# Designing a minibinder for a Desmospora iron-sulfur cluster assembly protein

The target is an iron-sulfur cluster assembly protein from Desmospora.

Target sequence: MEVIIEPNTHQRLMECRPTTDAALRLAALHEGCGCGATLLYEMNWDLPQPDDLRQEVGSITVVVDRESALYFDSTLQVEHLPDANGFSLKSANQIYLSNTAL

Starting binder sequence: DSIAEDFERRMNNYEDLLNKAIKADDAEAARRIVGEMRALYEELRARPGLSESQRRVLNYLARALIPHFQRVRKFEFRLAARAQ

Backbone model:
Amino acid sequence: MEVIIEPNTHQRLMECRPTTDAALRLAALHEGCGCGATLLYEMNWDLPQPDDLRQEVGSITVVVDRESALYFDSTLQVEHLPDANGFSLKSANQIYLSNTAL
Amino acid sequence: DSIAEDFERRMNNYEDLLNKAIKADDAEAARRIVGEMRALYEELRARPGLSESQRRVLNYLARALIPHFQRVRKFEFRLAARAQ
Repeated sequence: MEVIIEPNTHQRLMECRPTTDAALRLAALHEGCGCGATLLYEMNWDLPQPDDLRQEVGSITVVVDRESALYFDSTLQVEHLPDANGFSLKSANQIYLSNTAL
Repeated sequence: DSIAEDFERRMNNYEDLLNKAIKADDAEAARRIVGEMRALYEELRARPGLSESQRRVLNYLARALIPHFQRVRKFEFRLAARAQ
């Protein structure tokens, strides 16, 4: 899995990051009791965990837990949306998050 | 360890102030307070020769900062959406 962050987006992530120890977590979570098939995607700051898949993109560490990784395409793009004051997460095939706060 | 206790107390005080700022819909104060929480963490992190109790407090501050920052960012995000 490869995460692409353009320079302007990288700069904005650095400005939003709570501490230099915080990583950008990408997650795919099941909603409800697990009897439904609904996936919720999240992108949020978090501390890295020992079992995380990790990628360094410039000064930003991106983390994904091993189960969540199964639900993402191989190449992902994180993009800052200045008019909406949020961020998107997408691949060539899918929009996981159209606009989320960081 | 009086240093560890001092940093913990100062963080708790900021948490109370943050709660009040959010209740008052004061985005500027909330942003300032969470910035001061980050500065508190950085102050402790920069000290040489941290004791075990000081390292425990440092780890606590690092974990606590993330939900505080996220709460303020979500609060600001909602206010921006209402202004549109």

All structures and outcomes here come from a computational model, so they are plausible predictions that no experiment has checked.

## Helices 2 and 3 and the target's loops

Would the Arg45Asn/Phe69Met/Phe77Tyr variant be a stronger or a weaker candidate for binding the target? Much weaker, the model predicts. In the starting binder, Arg45 on helix 2 hydrogen-bonds to target Thr20 and forms a salt bridge with Asp21. On helix 3, Phe69 rests against target Pro18, and Phe77 against Asn85, Asn99 and Ala101. The mutations remove a charge and reshape both aromatic side chains, but the variant cannot be placed reliably, so the cause is unclear. The starting design remains the template, the best design so far, on which each round builds.

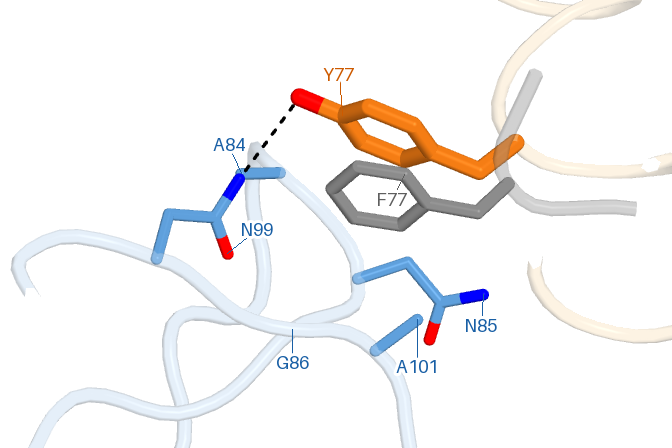
Phe77Tyr near target Asn85, Asn99 and Ala101, with the old side chain in gray, the new one in orange and target residues in blue. Each close-up shows one of several predicted models, with close polar atoms joined by dashes; the description keeps to bonds found in a majority of the models.

If we introduce Phe69His/Gln70Asn, should we expect the binder to improve? Yes, improvement is expected. His69 keeps the contact with target Pro18 and adds Leu102. Gln70 only grazed target Asn44 and Trp45, whereas the shorter Asn70 hydrogen-bonds to the Trp45 backbone, suggesting that its amide better suits this strand.

Elsewhere, binder Lys74 gains a hydrogen bond to target Asn44, and binder Arg73 no longer sits near the like-charged target Arg12. The binder does give up Tyr41's hydrogen bond to target Asp21 and Ile66's contact with Pro18. Neither mutation can take sole credit, and both enter the template.

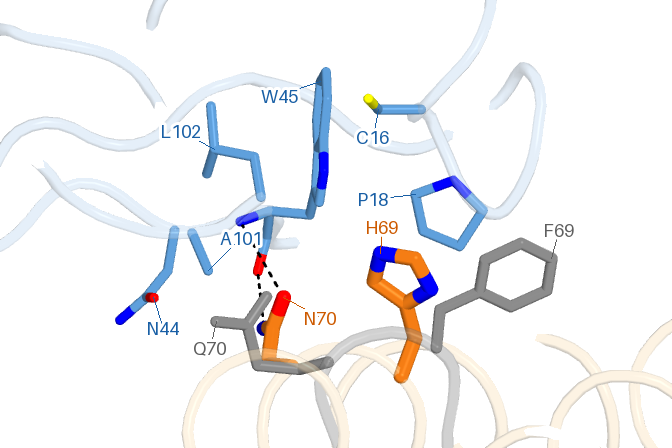
Phe69His/Gln70Asn among target Pro18, Asn44, Trp45 and Leu102.

With Arg45Tyr/Ile66Val, would the binder hold the target more firmly? No, the predicted hold is about as firm as before. In this template Arg45 only brushes target Thr20, so little is lost when Tyr45 makes no lasting contact. Ile66, on helix 3, lies against target Ala22, Trp45, Asp46 and Leu47. The smaller valine reaches only Trp45 and Asp46, but its similar branched, nonpolar shape apparently suffices. The template is unchanged.

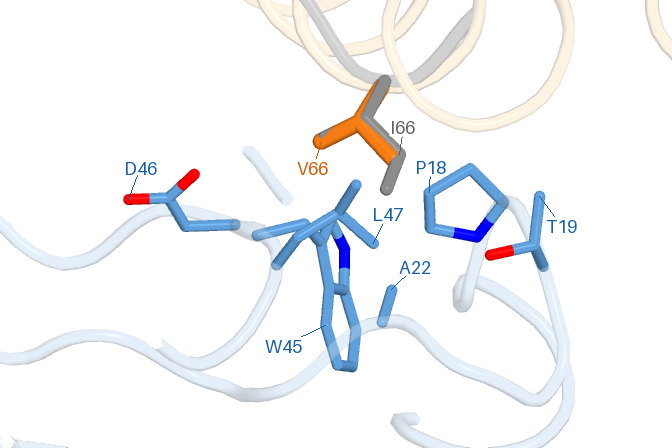
Ile66Val beside target Ala22, Trp45, Asp46 and Leu47.

## Helix 3 and the target's C-terminal tail

Does the Arg73Gln/Phe77Met variant gain or lose affinity for the target? It gains predicted affinity. Gln73 gives up arginine's hydrogen bond to the backbone of target Leu102, but lies against both Ala101 and Leu102. Met77 covers target Asn99, Thr100 and Ala101, just as phenylalanine did, and binder Asn70 gains contact with target Asn44. Flexible methionine may follow this loop more closely than a rigid ring, though the contacts do not establish that. Both mutations are carried forward.

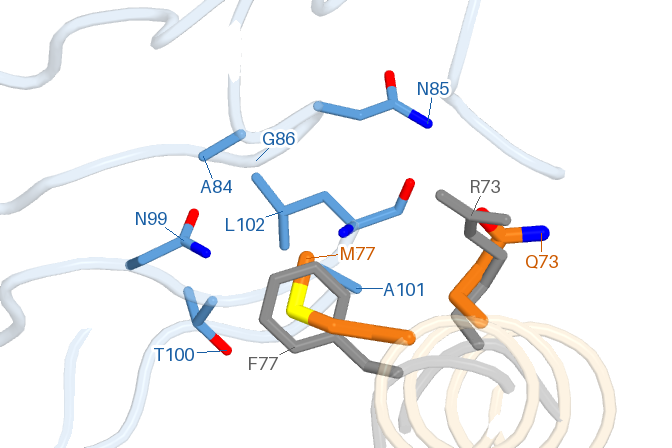
Arg73Gln/Phe77Met along target Asn99, Thr100, Ala101 and Leu102.

Is the His69Phe/Asn70Ser/Gln73Arg variant predicted to bind more strongly? No, it appears to bind far more weakly. His69 in the template hydrogen-bonds to the backbone of target Cys16 and touches Pro18 and Leu102. Phenylalanine cannot make that bond and keeps only Pro18. Ser70 loses asparagine's hold on target Asn44 and Trp45, while Arg73 regains the Leu102 backbone bond but comes close to the positive target Arg12.

Binder Lys74 also loses its hydrogen bonds to target Asn44 and Thr100, and Ile66 trades Ala22 for Pro18. The thinning of this polar network probably explains much of the decline. The template stays.

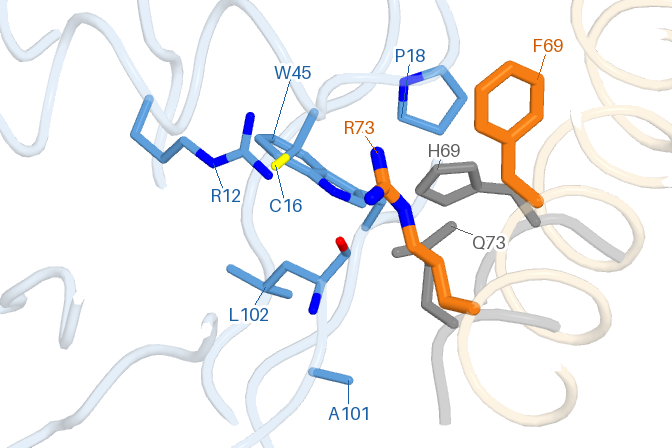
His69Phe/Gln73Arg near target Arg12, Cys16, Pro18 and Leu102.

How would Phe7Tyr/Gln73Arg change the binder's engagement with the target? It leaves the modelled engagement about the same. Position 7, on helix 1, makes no stable target contact with either side chain. Arg73 keeps glutamine's contacts with target Ala101 and Leu102 and adds a hydrogen bond to the Leu102 backbone. Since arginine is tolerated here, the previous round's decline probably owes more to positions 69 and 70, and the earlier gain more to Met77. Neither mutation is kept.

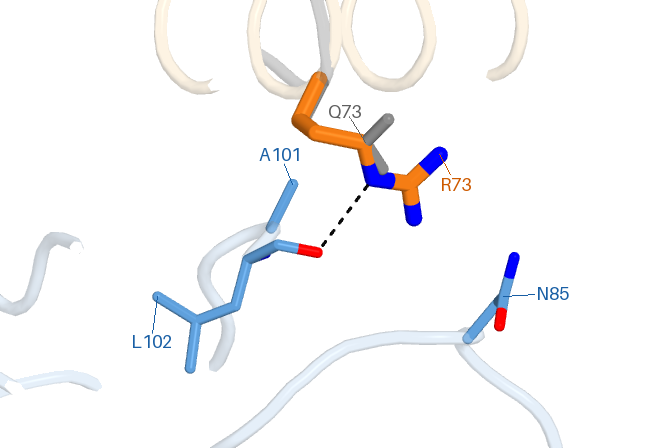
Gln73Arg beside target Ala101 and Leu102.

## Helix 3 and the target strand around Trp45

Would Arg63Met/His69Tyr/Lys74Ile make a stronger or a weaker candidate? Far weaker, by prediction. In the template, Arg63 leans on target Leu47, His69 bonds to the Cys16 backbone, and Lys74 hydrogen-bonds to Asn44, Thr100 and the Ala101 backbone. Isoleucine's side chain cannot form such bonds, and tyrosine is longer than histidine. Either could matter, but the model finds no dependable arrangement to inspect. We keep the template.

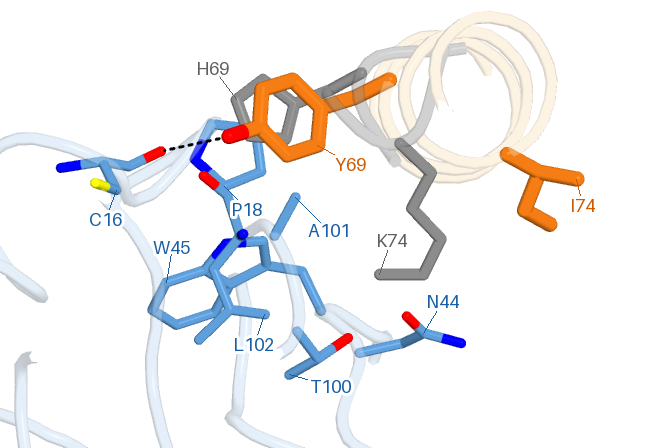
His69Tyr/Lys74Ile near target Cys16, Pro18, Asn44, Thr100 and Ala101.

Should we expect Arg38Thr/Ile66Leu/Asn70Tyr to improve the binder? No, expect a steep decline. Arg38, on helix 2, hydrogen-bonds to the backbone of target Pro18, which threonine is probably too short to reach. Leucine changes the branching of the side chain lying against target Trp45 and Leu47, and tyrosine replaces Asn70's compact amide with a large ring. The variant's placement is too uncertain to separate these effects, and it is set aside.

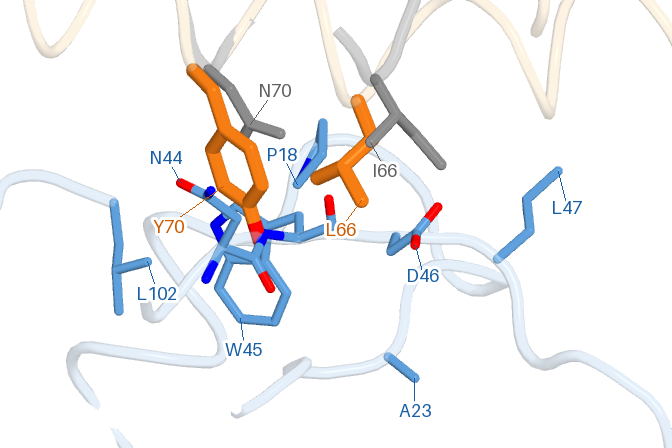
Ile66Leu/Asn70Tyr near target Asn44, Trp45, Asp46 and Leu47, with the variant laid onto the template's pose.

Would Asn70Ala/Met77Arg give the binder a firmer hold? No, the computed hold is much looser. Ala70 loses the contact with target Asn44 and the bond to the Trp45 backbone. Arg77 merely skims target Ala101, where methionine covered Asn99 through Ala101. Between them, binder Lys74 loses its hydrogen bonds even though it is not mutated, which suggests that it relies on its neighbors for positioning. A new contact between binder Leu65 and target Pro18 does not compensate, and the template stands.

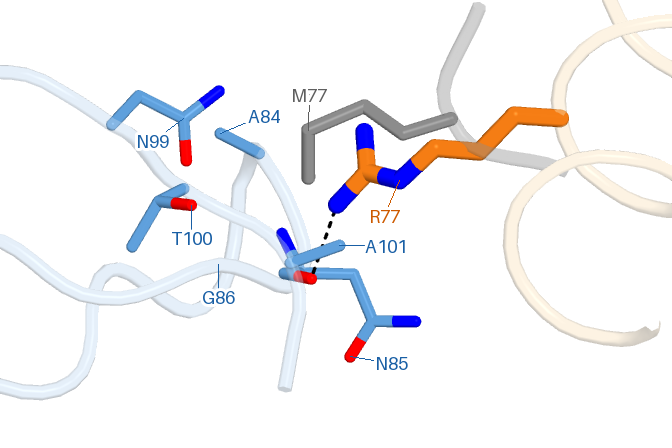
Met77Arg beside target Asn99, Thr100 and Ala101.

Does Asn70Tyr/Lys74Ala gain or lose affinity? It loses a great deal of predicted affinity. Tyr70 still bonds to the backbone of target Trp45 and lies against that residue, but Ala74 makes none of lysine's links to Asn44, Thr100 and Ala101. The binder shifts, and its Ile66, Gln73 and Met77 lose target Ala22, Ala101 and Asn99, respectively. The Trp45 bond alone thus seems insufficient to preserve the fit. The template is retained.

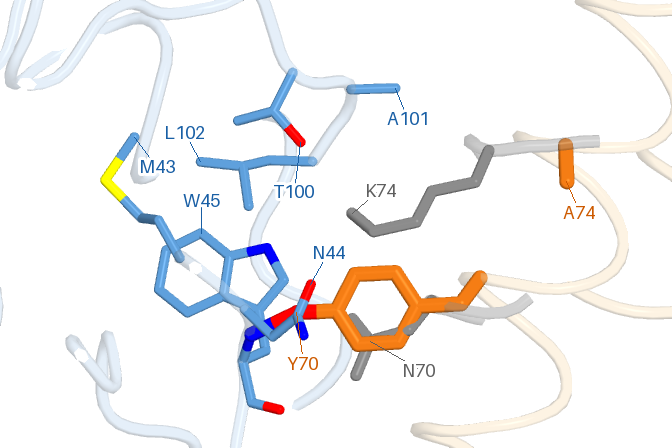
Asn70Tyr/Lys74Ala among target Asn44, Trp45, Thr100 and Ala101.

Is Asn70Phe/Gln73Ile predicted to bind more strongly? No, it appears much weaker, and the model cannot settle on how it docks. Nonpolar side chains replace the amide that bonds to target Trp45 and the amide beside Ala101 and Leu102. These sites offer backbone polar groups, so covering them without a bonding partner may be costly. Neither mutation advances.

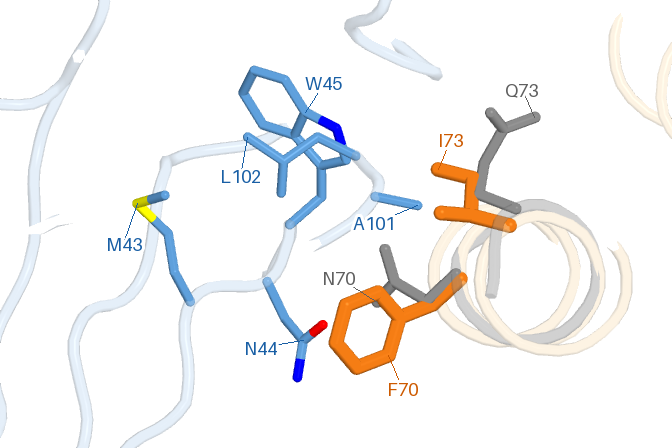
Asn70Phe/Gln73Ile near target Asn44, Trp45, Ala101 and Leu102, with the variant superimposed on the template's pose.

## The flanks of the interface

How would Ile66Arg/Met77Gln change engagement? It sharply weakens the predicted engagement. Arginine brings a long, charged side chain to Ile66's largely nonpolar patch of target Ala22, Trp45, Asp46 and Leu47. Glutamine adds polarity where Met77 meets the target's tail. Losing hydrophobic contact on both flanks is a plausible cause, although no trustworthy complex emerges to confirm it. The template holds.

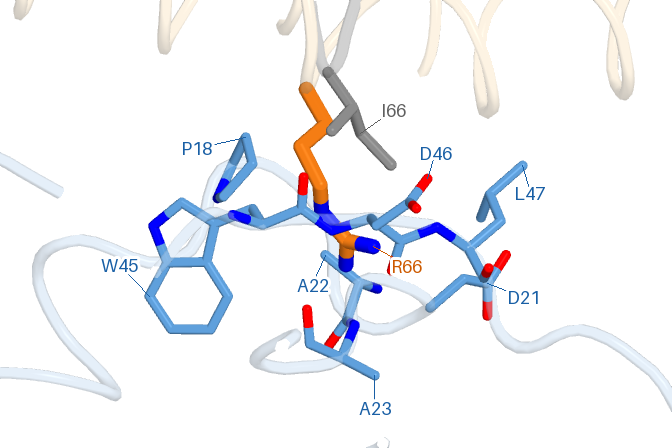
Ile66Arg near target Ala22, Trp45, Asp46 and Leu47, with the variant overlaid on the template's pose.

Is Arg38Asp/Met77Trp a stronger or a weaker candidate? Much weaker, in the model's estimate. Aspartate cannot replace Arg38 as a hydrogen-bond donor to the backbone of target Pro18, and tryptophan may be too bulky for Met77's place along Asn99 through Ala101. The docking is again unresolved, so both explanations are tentative. The variant is dropped.

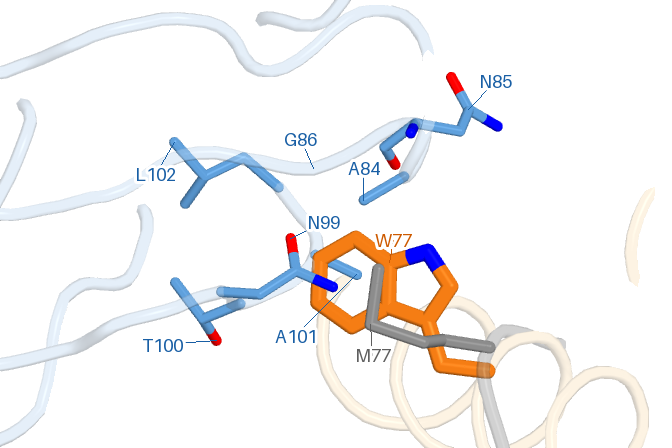
Met77Trp near target Asn99, Thr100 and Ala101, with the variant laid onto the template's pose.

If we introduce Leu65Tyr/Gln73Asn, should the binder improve? No, expect no meaningful change. Leu65, on helix 3, only grazes target Pro18 and Thr19, while Tyr65 rests on Pro18 and bonds to its backbone. Asn73 trades glutamine's contacts with target Ala101 and Leu102 for a Leu102 backbone bond.

Binder Arg45 recovers its links to target Thr20 and Asp21, and Ile66 exchanges Asp46 for Thr19, but Lys74 loses its bonds to Thr100 and Ala101. Gains and losses appear to cancel, and the template is unchanged.

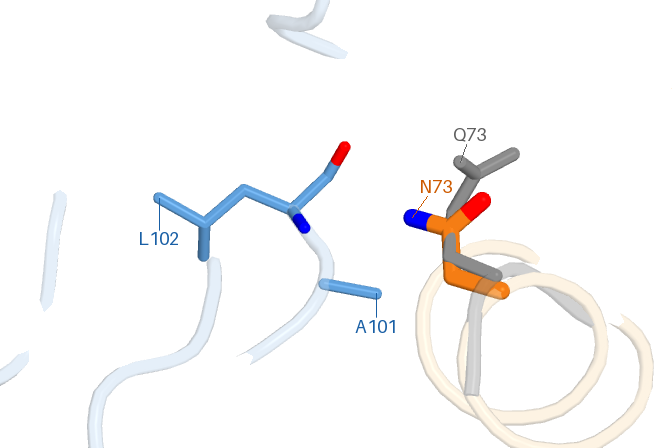
Gln73Asn beside target Ala101 and Leu102.

With Tyr41His/Gln73His, would the binder hold on more firmly? No, far less firmly, the model suggests. On helix 2, His41 loses tyrosine's contact with target Thr19. His73 keeps target Ala101 but loses Leu102. The disturbance seems to spread, as binder His69 loses its bond to target Cys16, and both Asn70 and Lys74 let go of Asn44. New contacts from binder Arg38, Leu65 and His69 to target Glu15, Pro18 and Trp45, respectively, do not make up for this. We keep the template.

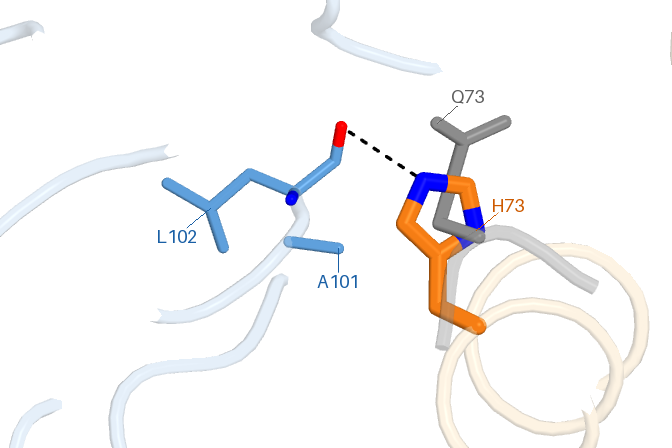
Gln73His beside target Ala101 and Leu102.

Does Arg31Gln/Tyr60Met/Ala62Val gain or lose affinity? It gains predicted affinity by a large margin. Position 31 on helix 2 and position 60 on helix 3 make no lasting target contact before or after. Ala62 made none either, but the larger valine reaches target Leu47, extending the hydrophobic patch beside binder Ile66. Binder Arg45 also regains its salt bridge with target Asp21, and Ile66 adds Thr19. Val62 is the most visible explanation, but it is not tested alone, and its companions may help indirectly. All three enter the template.

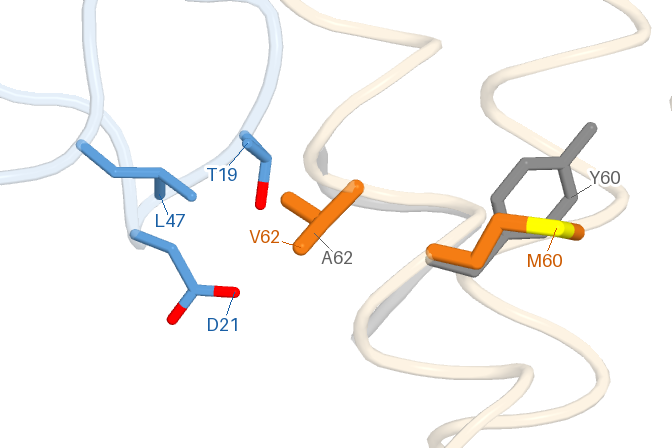
Tyr60Met/Ala62Val with target Thr19, Asp21 and Leu47.

## The whole interface

This last template is the best design overall. It carries Arg31Gln/Tyr60Met/Ala62Val/Phe69His/Gln70Asn/Arg73Gln/Phe77Met, has a confidently modelled interface, and is predicted to bind far better than the starting design.

Final binder sequence: DSIAEDFERRMNNYEDLLNKAIKADDAEAAQRIVGEMRALYEELRARPGLSESQRRVLNMLVRALIPHHNRVQKFEMRLAARAQ

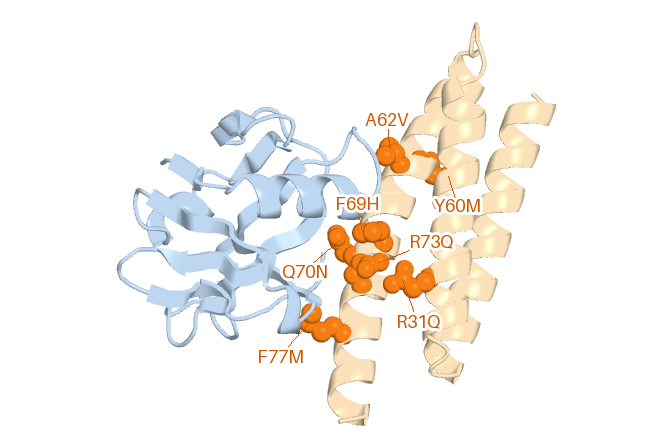
The final complex, with the target in pale blue, the binder in pale orange and side chains that differ from the start as orange spheres.

The predictions favor a helix 3 with a polar center and nonpolar flanks. At the center, binder His69 bonds to the backbone of target Cys16, Asn70 bonds to that of Trp45, and Lys74 links Met43 and Asn44 to Thr100 and Ala101. On one flank, branched hydrophobic side chains suit the region around target Trp45 and Leu47, with valine at binder position 62 and isoleucine or valine at 66. On the other, methionine at 77 suits the target's tail, while position 73 accepts glutamine, arginine or asparagine. From helix 2, Arg38 meets target Pro18, and Tyr41 and Arg45 engage Asp21, though Arg45 is replaceable in an earlier template.

The predictions disfavor very small or aromatic residues at binder position 70, loss of His69, Lys74 or Arg38, a charge at 66, and polar or oversized side chains at 77. These warnings all come from combined mutations, so each is less certain than the overall pattern of preserving the central hydrogen bonds and fitting nonpolar side chains closely on either side.